Reading a Modelled Interface: A Small Helical Binder on a DUF2922 Domain

The surface covered here is a mixed one: helices, strands and loops of the target come together to form a patch that is mostly greasy, with charged and polar groups around it. It belongs to a DUF2922 domain-containing protein from Bacillota, a family whose name marks its function as unknown. The binder is an 80-residue minibinder made of helices. Everything said here about structure or binding comes from computer prediction; none of it has been measured at the bench.

Target sequence: MAEKRLEMIFKNQLGTTTKITVDDVRDNITGADVQAAMELVINKNIFRTNSGELVEIESARIVATDVTEIIA
Starting binder sequence: SAEEEFRRADNLKAGVMQGDSEAEKEVAKLSPAARYFLALLLYNFMKELNNLLGGLSKEMKKREEEMKRMIEEAEKEMAQ

Backbone model:
Amino acid sequence: MAEKRLEMIFKNQLGTTTKITVDDVRDNITGADVQAAMELVINKNIFRTNSGELVEIESARIVATDVTEIIA
Amino acid sequence: SAEEEFRRADNLKAGVMQGDSEAEKEVAKLSPAARYFLALLLYNFMKELNNLLGGLSKEMKKREEEMKRMIEEAEKEMAQ
């Protein structure tokens, strides 16, 4: 079964990046949905890192993995 | 003061979200009103995030349930 994982990459206050991952995002997710989610994370200021707060959207991607067992 | 305690609660949100044991110890020292504030803030964040993405990580789902329990407990304490 293919599993979709969303990787949201933020820039920290000190210039490094932080990745937040959400598993099992809906199949029809859009860039607008992801951008809104990342803005929510920044605006609510929920996460804190050794490099400070998350302040800017860096990038985001969907990672899908297919596994086919060849020898069972 | 109440304002200072709510600010302290707000400062604990990251640690609570990440399961930091030291943050959890500090939450236990908060008043019921401050715990309610913190739990509601995190619970609503996770509901809104789920609405946008259609999912939460397993860790976030666990935190959501913990915040729901904390809300209910704080409500009972404040109803006294």
């Amino acid at each position: 079964m293919a599993e979709k994982r969303l990787e949201m990459i933020f820039k920290n206050q000190l210039g490094t990046t932080t990745k937040i991952t959400v598993d099992d995002v809906r199949d029809n997710i859009t860039g607008a949905d992801v951008q809104a989610a990342m803005e929510l994370v920044i605006n609510k200021n929920i996460f804190r890192t050794n490099s400070g707060e998350l302040v800017e959207i860096e990038s985001a991607r969907i990672v899908a993995t297919d596994v086919t067992e060849i020898i069972a | 003061s109440a304002e200072e305690e709510f600010r302290r609660a707000d400062n604990l949100k990251a640690g609570v979200m990440q399961g930091d044991s030291e943050a959890e110890k500090e939450v236990a020292k908060l008043s019921p009103a401050a715990r309610y504030f913190l739990a509601l803030l995190l619970y609503n964040f996770m509901k809104e995030l789920n609405n946008l993405l259609g999912g939460l990580s397993k860790e976030m789902k666990k935190r959501e349930e913990e915040m729901k329990r904390m809300i209910e407990e704080a409500e009972k304490e404040m109803a006294q």

In the starting model, two binder helices do most of the work. On the first, Lys13 hydrogen-bonds through its side chain to the backbone of the target's Lys44, Ala14 rests on the target's Phe47 and Arg48, and Met17 covers Ile46 and Phe47. On the third, Leu42, Phe45, Glu48, Leu49, Leu52 and Leu53 run along the target from Ile46, past Leu40 and Ala37, to Leu6, Val22, Ile29 and Val34. The backbones of Leu52 and Leu53 also hydrogen-bond to the target's Arg26. Each candidate below alters the best design so far, which at first is this one.

What should happen with M17L, which trades one greasy side chain for another on the first helix? Met17 lies against the target's Ile46 and Phe47. The candidate is expected to be a weaker binder, so Met17 stays. Leu17 still reaches the same two residues, so the contact list doesn't explain the drop; the branched, shorter side chain may simply fill the space less well.

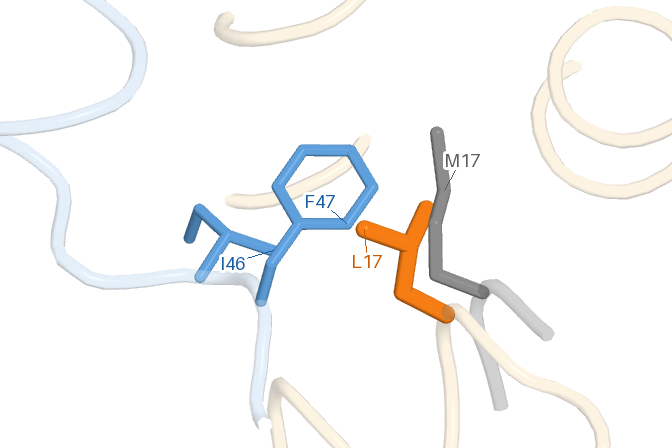
Close-up of M17L beside the target's Ile46 and Phe47, with the old side chain in gray, the new one in orange and the target's residues in blue. Here and below, any dashes link polar atoms that lie close in one sampled model; a bond that most other predictions lack is treated as absent in the text.

Consider G55L, in the loop after the third helix. Gly55 has only a marginal brush with the target's Val22, Asp23 and Asp24. Would a larger, greasy side chain find more to hold? Predicted affinity falls steeply, and the swap is dropped. The model no longer gives a placement of the binder that can be trusted, so there are no new contacts to read. One plausible reason is that the loop has no room for the added bulk.

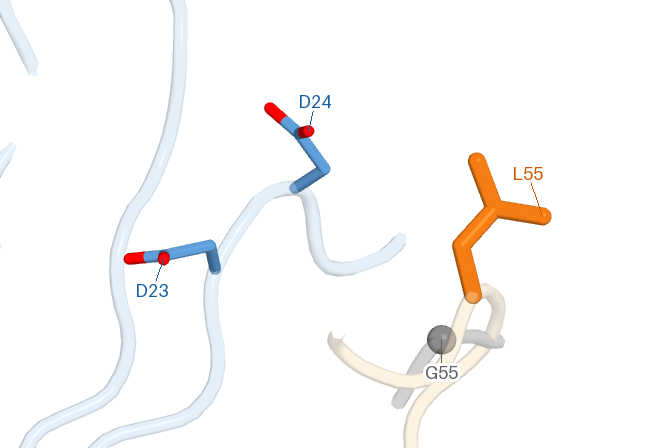
Close-up of G55L near the target's Asp23 and Asp24.

Can the first helix do without its lysine? K13L removes the side chain that hydrogen-bonds to the backbone of the target's Lys44. The modelled interface deteriorates badly, and Lys13 is kept. Leu13 now sits against the target's Ile46, but a greasy side chain cannot make the hydrogen bond, and that loss probably outweighs the new contact.

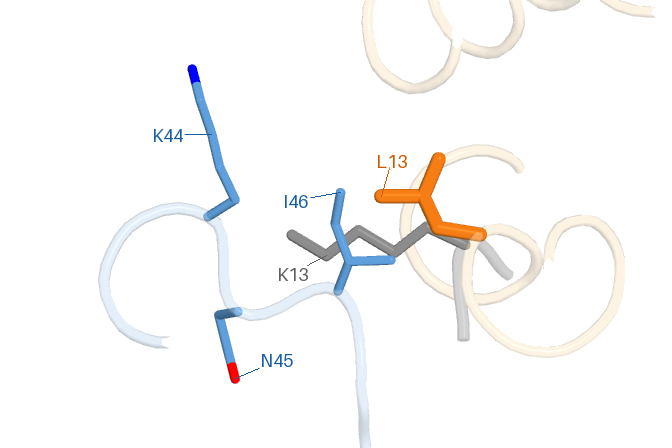
Close-up of K13L with the target's Lys44, Asn45 and Ile46.

E48Q keeps the size of the side chain but removes its negative charge. Glu48, on the third helix, lies over the target's Leu40. Does the charge matter? Apparently little: predicted affinity is essentially unchanged, and the best design so far keeps its glutamate. Gln48 covers Leu40 just as before, which suggests that the contact depends more on the side chain's shape than on its charge.

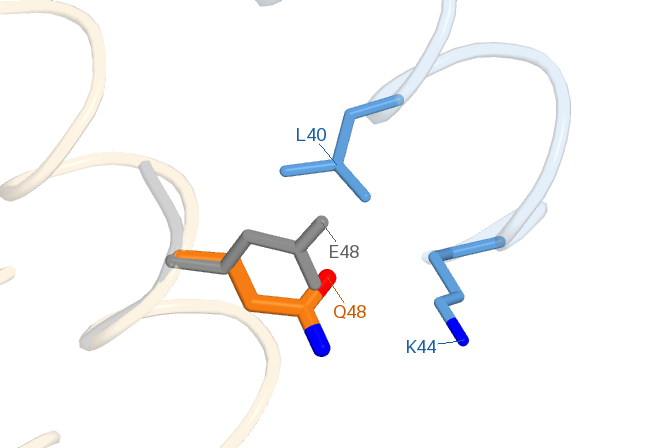
Close-up of E48Q beside the target's Leu40 and Lys44.

How much does Leu49 contribute from the middle of the third helix? It nestles against the target's Ala37 and Leu40, and L49A cuts it back to a single methyl group. The result is predicted to be a weaker binder, and the leucine remains. Ala49 keeps only a slight touch on Leu40 and loses Ala37, as expected when greasy surface is removed from a greasy spot.

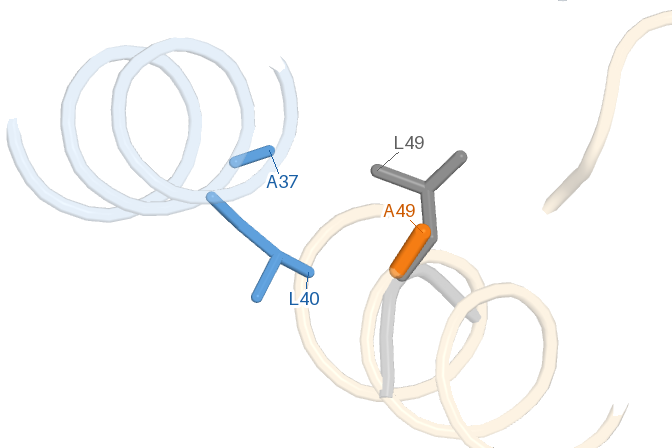
Close-up of L49A with the target's Ala37 and Leu40.

Now the reverse kind of change: A14F puts a large aromatic ring where a methyl group stood. Ala14, on the first helix, touches the target's Phe47 and Arg48. Is there space for the ring? The modelled interface improves, and A14F is carried forward into the best design so far. Phe14 covers Asn45 and Ile46 as well as Phe47 and Arg48. Lys13 loses its hydrogen bond to the backbone of Lys44, a cost the wider aromatic contact seems to outweigh.

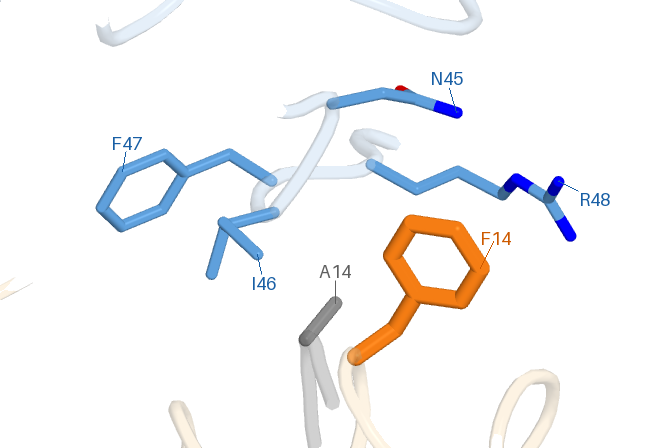
Close-up of A14F with the target's Asn45, Ile46, Phe47 and Arg48.

With Phe14 in place, what does L52K do? Leu52, on the third helix, rests on the target's Ala36 and Ala37, while its backbone hydrogen-bonds to Arg26. Predicted affinity barely moves, and Leu52 is retained. Lys52 keeps all of these contacts and adds Leu40. The long carbon chain of lysine can probably stand in for leucine here, even with a charge at its tip.

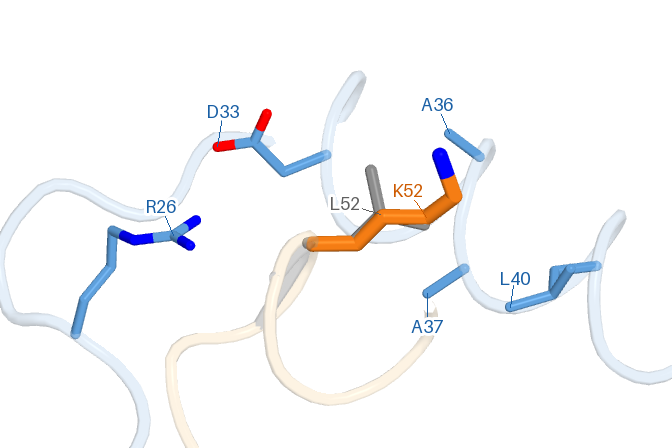
Close-up of L52K with the target's Arg26, Asp33, Ala36, Ala37 and Leu40.

If bulk helps at position 14, does it help at 53? L53W replaces a leucine that sits among the target's Leu6, Met8, Val22, Ile29 and Ala37, and whose backbone is hydrogen-bonded to that of Arg26. The candidate is expected to be a far weaker binder, so Leu53 stays. The model finds no dependable placement for it, leaving no contacts to compare; the likeliest reading is that a side chain as large as tryptophan does not fit among so many neighbors.

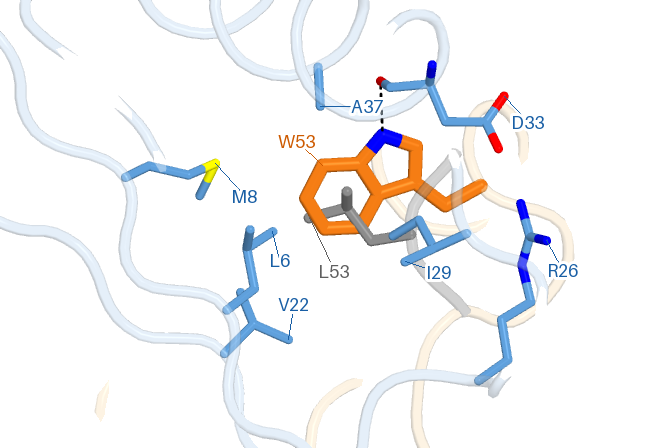
Close-up of L53W with the target's Leu6, Met8, Val22, Arg26, Ile29, Asp33 and Ala37.

Does position 14 need an aromatic ring, or would any sizeable greasy group serve? F14L tests this by replacing the phenylalanine that covers the target's Asn45, Ile46, Phe47 and Arg48. Predicted affinity falls, and Phe14 is kept. The binder shifts on the target, and Leu14 touches only Ile20 and Phe47. Asp10 gains a salt bridge with Arg48, but Met17 loses Ile46 and Gln18 loses its hydrogen bond to the backbone of Arg48. Leucine, being smaller and without a ring, probably covers this patch less fully.

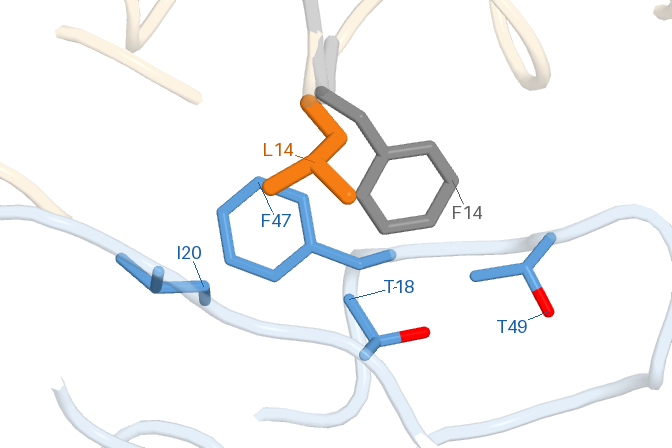
Close-up of F14L with the target's Thr18, Ile20, Phe47 and Thr49, the earlier binder laid onto the variant's pose.

F45Y adds just one hydroxyl group. Phe45, on the third helix, lies among the target's Leu40, Val41, Lys44, Ile46 and Phe47. Can such a greasy setting take a little polarity? The modelled interface deteriorates sharply, and the phenylalanine is kept. Tyr45 holds all of those neighbors except Val41, while Lys13 loses its hydrogen bond to the backbone of Asn45 and Phe14 loses Phe47. The hydroxyl is probably poorly placed among greasy side chains.

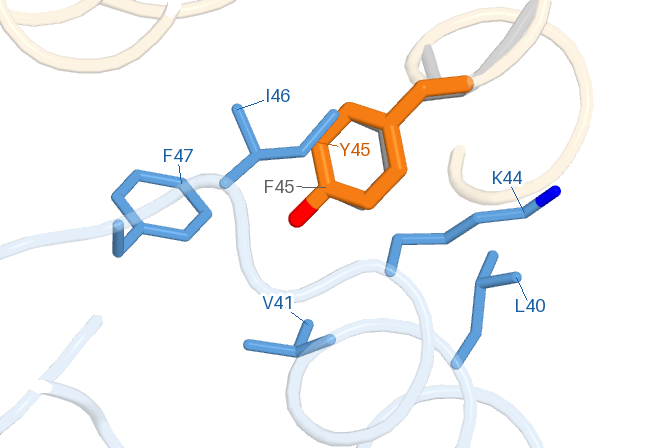
Close-up of F45Y with the target's Leu40, Val41, Lys44, Ile46 and Phe47.

The target's Arg48 is positively charged, so might an acid nearby pay off? F14E offers one in place of the ring that covers Asn45, Ile46, Phe47 and Arg48. The candidate is predicted to be a much weaker binder, and Phe14 remains. Yet Glu14 does form a salt bridge with Arg48, along with a hydrogen bond to that residue's backbone, and gives up only Asn45. Attraction between charges seems not to repay the loss of the greasy ring beside Ile46 and Phe47.

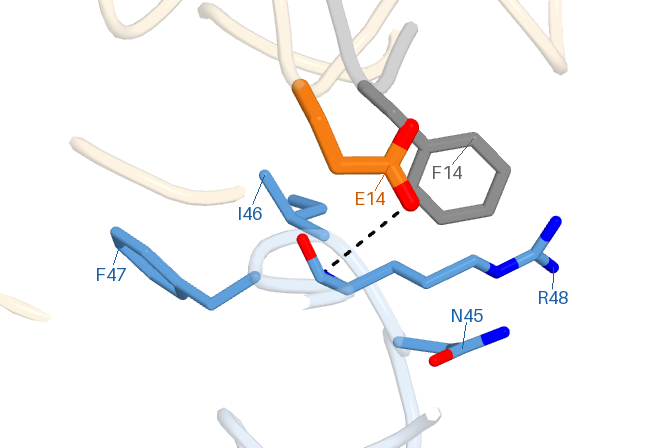
Close-up of F14E with the target's Asn45, Ile46, Phe47 and Arg48.

At position 53, what about a polar side chain of roughly leucine's length? L53Q places an amide among the target's Leu6, Met8, Val22, Ile29 and Ala37. Predicted affinity drops heavily, and the swap is not adopted. Again the model offers no placement worth trusting, so the contacts cannot be compared. An amide among greasy neighbors, with little to satisfy its polarity, is a reasonable suspect.

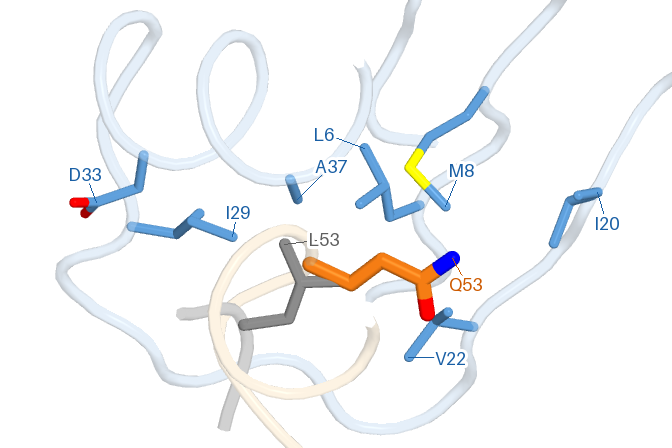
Close-up of L53Q with the target's Leu6, Met8, Ile20, Val22, Ile29, Asp33 and Ala37, the variant laid onto the earlier design's pose.

Glu48 touches the greasy Leu40 of the target, so would a greasy partner do better? E48I asks exactly that. The outcome is a large fall in predicted affinity, and Glu48 stays. Ile48 still touches Leu40, and Lys13 even gains contact with Ile46, so the contacts leave this result unexplained. It may be that this position favors a polar side chain, as E48Q would also allow.

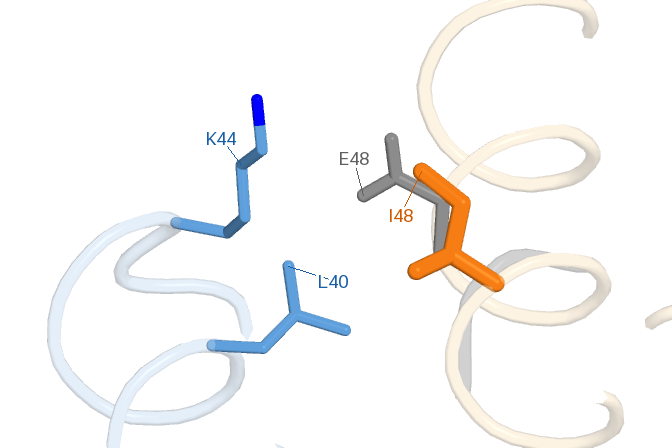
Close-up of E48I beside the target's Leu40 and Lys44.

L56Y changes the loop beyond the third helix, where Leu56 only grazes the target's Val22 and Asp23. Could a tyrosine reach further? The candidate is expected to be a far weaker binder, and Leu56 is kept. Tyr56 has no more than a faint touch on Asp23, and Leu53 loses its contact with Met8. These changes look too small to account for so large a drop, and the cause stays open.

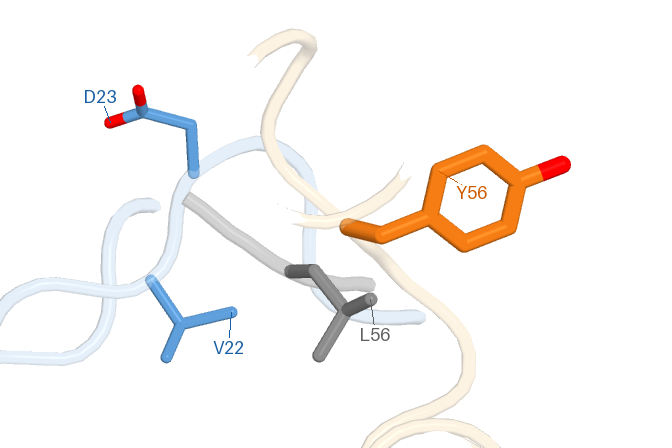
Close-up of L56Y with the target's Val22 and Asp23.

Cutting position 49 back to alanine has been tried; what of going the other way? L49F enlarges the side chain that rests on the target's Ala37 and Leu40. The modelled interface improves, and L49F joins A14F in the best design so far. Phe49 gives up Leu40 but reaches Met8, Val22, Ala37 and Val41. Lys58 gains a salt bridge with Asp23, while Leu53 loses Val22. The larger ring probably covers more greasy surface.

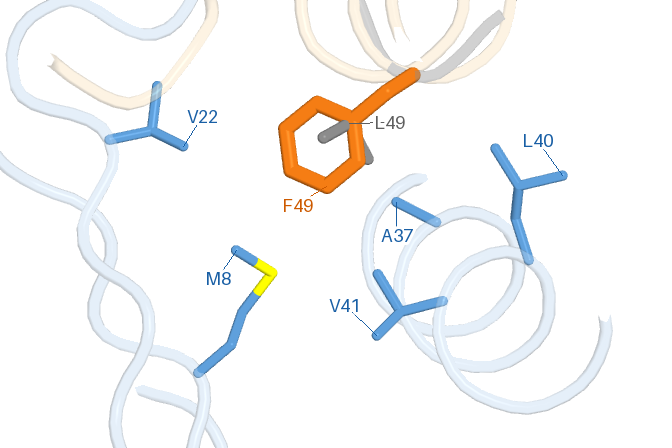
Close-up of L49F with the target's Met8, Val22, Ala37, Leu40 and Val41.

Position 52 accepted a lysine. Will it accept an acid? L52D replaces the leucine that lies on the target's Ala36 and Ala37, with its backbone hydrogen-bonded to Arg26. Predicted affinity falls a long way, and Leu52 stays. The binder shifts, Asp52 has only a slight contact with Leu40, the bond to Arg26 is gone, and Phe14 loses Asn45 and Ile46. Aspartate is shorter than lysine and lacks its long carbon chain, so it probably cannot cover the alanines in the same way.

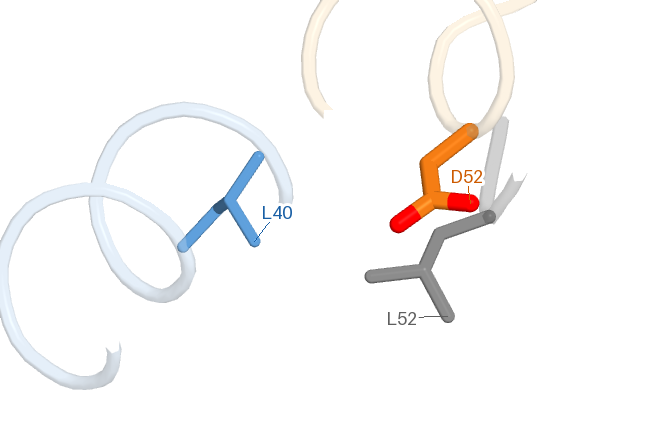
Close-up of L52D beside the target's Leu40, the earlier binder laid onto the variant's pose.

Might a smaller polar group suit position 53 better than glutamine did? L53N replaces the leucine that now sits against the target's Leu6, Met8, Val34 and Ala37, its backbone still paired with that of Arg26. The modelled interface deteriorates severely, and Leu53 is retained. Asn53 finds a hydrogen bond to Asp33 and keeps a backbone one to Arg26, but its greasy contacts disappear, the binder shifts, and Phe14 loses Asn45 and Ile46. One new polar bond seems a poor exchange for that greasy contact.

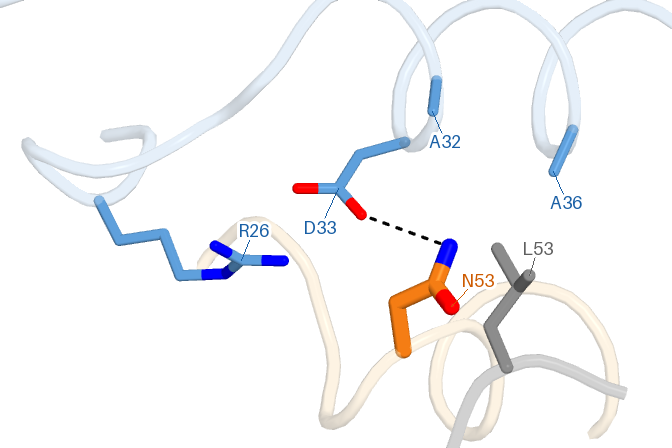
Close-up of L53N with the target's Arg26, Ala32, Asp33 and Ala36, the earlier binder laid onto the variant's pose.

The best design overall is therefore the starting binder with A14F/L49F, and it is predicted to bind far more strongly than the start.

Final binder sequence: SAEEEFRRADNLKFGVMQGDSEAEKEVAKLSPAARYFLALLLYNFMKEFNNLLGGLSKEMKKREEEMKRMIEEAEKEMAQ

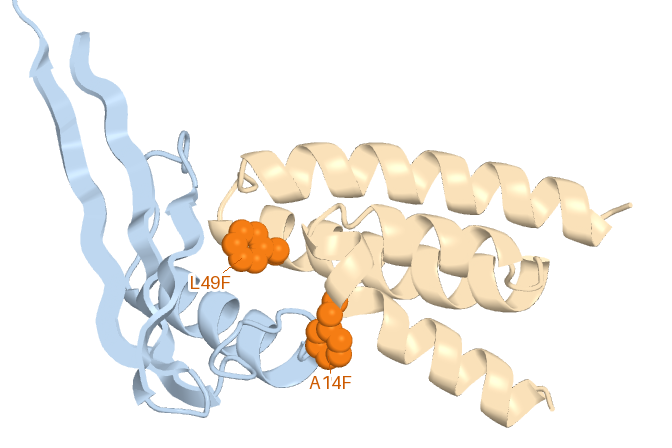
The whole final complex, with the target in pale blue, the binder in pale orange and the side chains that differ from the start as orange spheres.

What does this target want from a binder? The predictions favor two helices that lay greasy side chains along its greasy patch. On the first, position 14 calls for an aromatic ring over Asn45, Ile46, Phe47 and Arg48: phenylalanine is favored over alanine, and leucine and glutamate both fall short of it. Position 17 prefers methionine to leucine, and position 13 prefers lysine, which can hydrogen-bond to the target's backbone, to leucine.

On the third helix, position 45 wants phenylalanine without tyrosine's hydroxyl. Position 49 rewards size, with alanine below leucine and leucine below phenylalanine, although the phenylalanine was tested only with Phe14 already present. Position 53 is the strictest: tryptophan, glutamine and asparagine all do far worse than leucine. Position 52 accepts leucine or lysine but not aspartate, and position 48 accepts glutamate or glutamine but not isoleucine, for reasons the contacts leave unclear.

The predictions also favor leaving the loop alone, since G55L and L56Y both do much worse despite the slight contacts there. Above all, they warn against judging a swap by one attractive new contact: F14E gains a salt bridge and L53N a hydrogen bond, yet both are predicted to bind far less well. Leu42, Lys58 and Met60 also touch the target in the final model, but they were never varied, so their importance remains untested.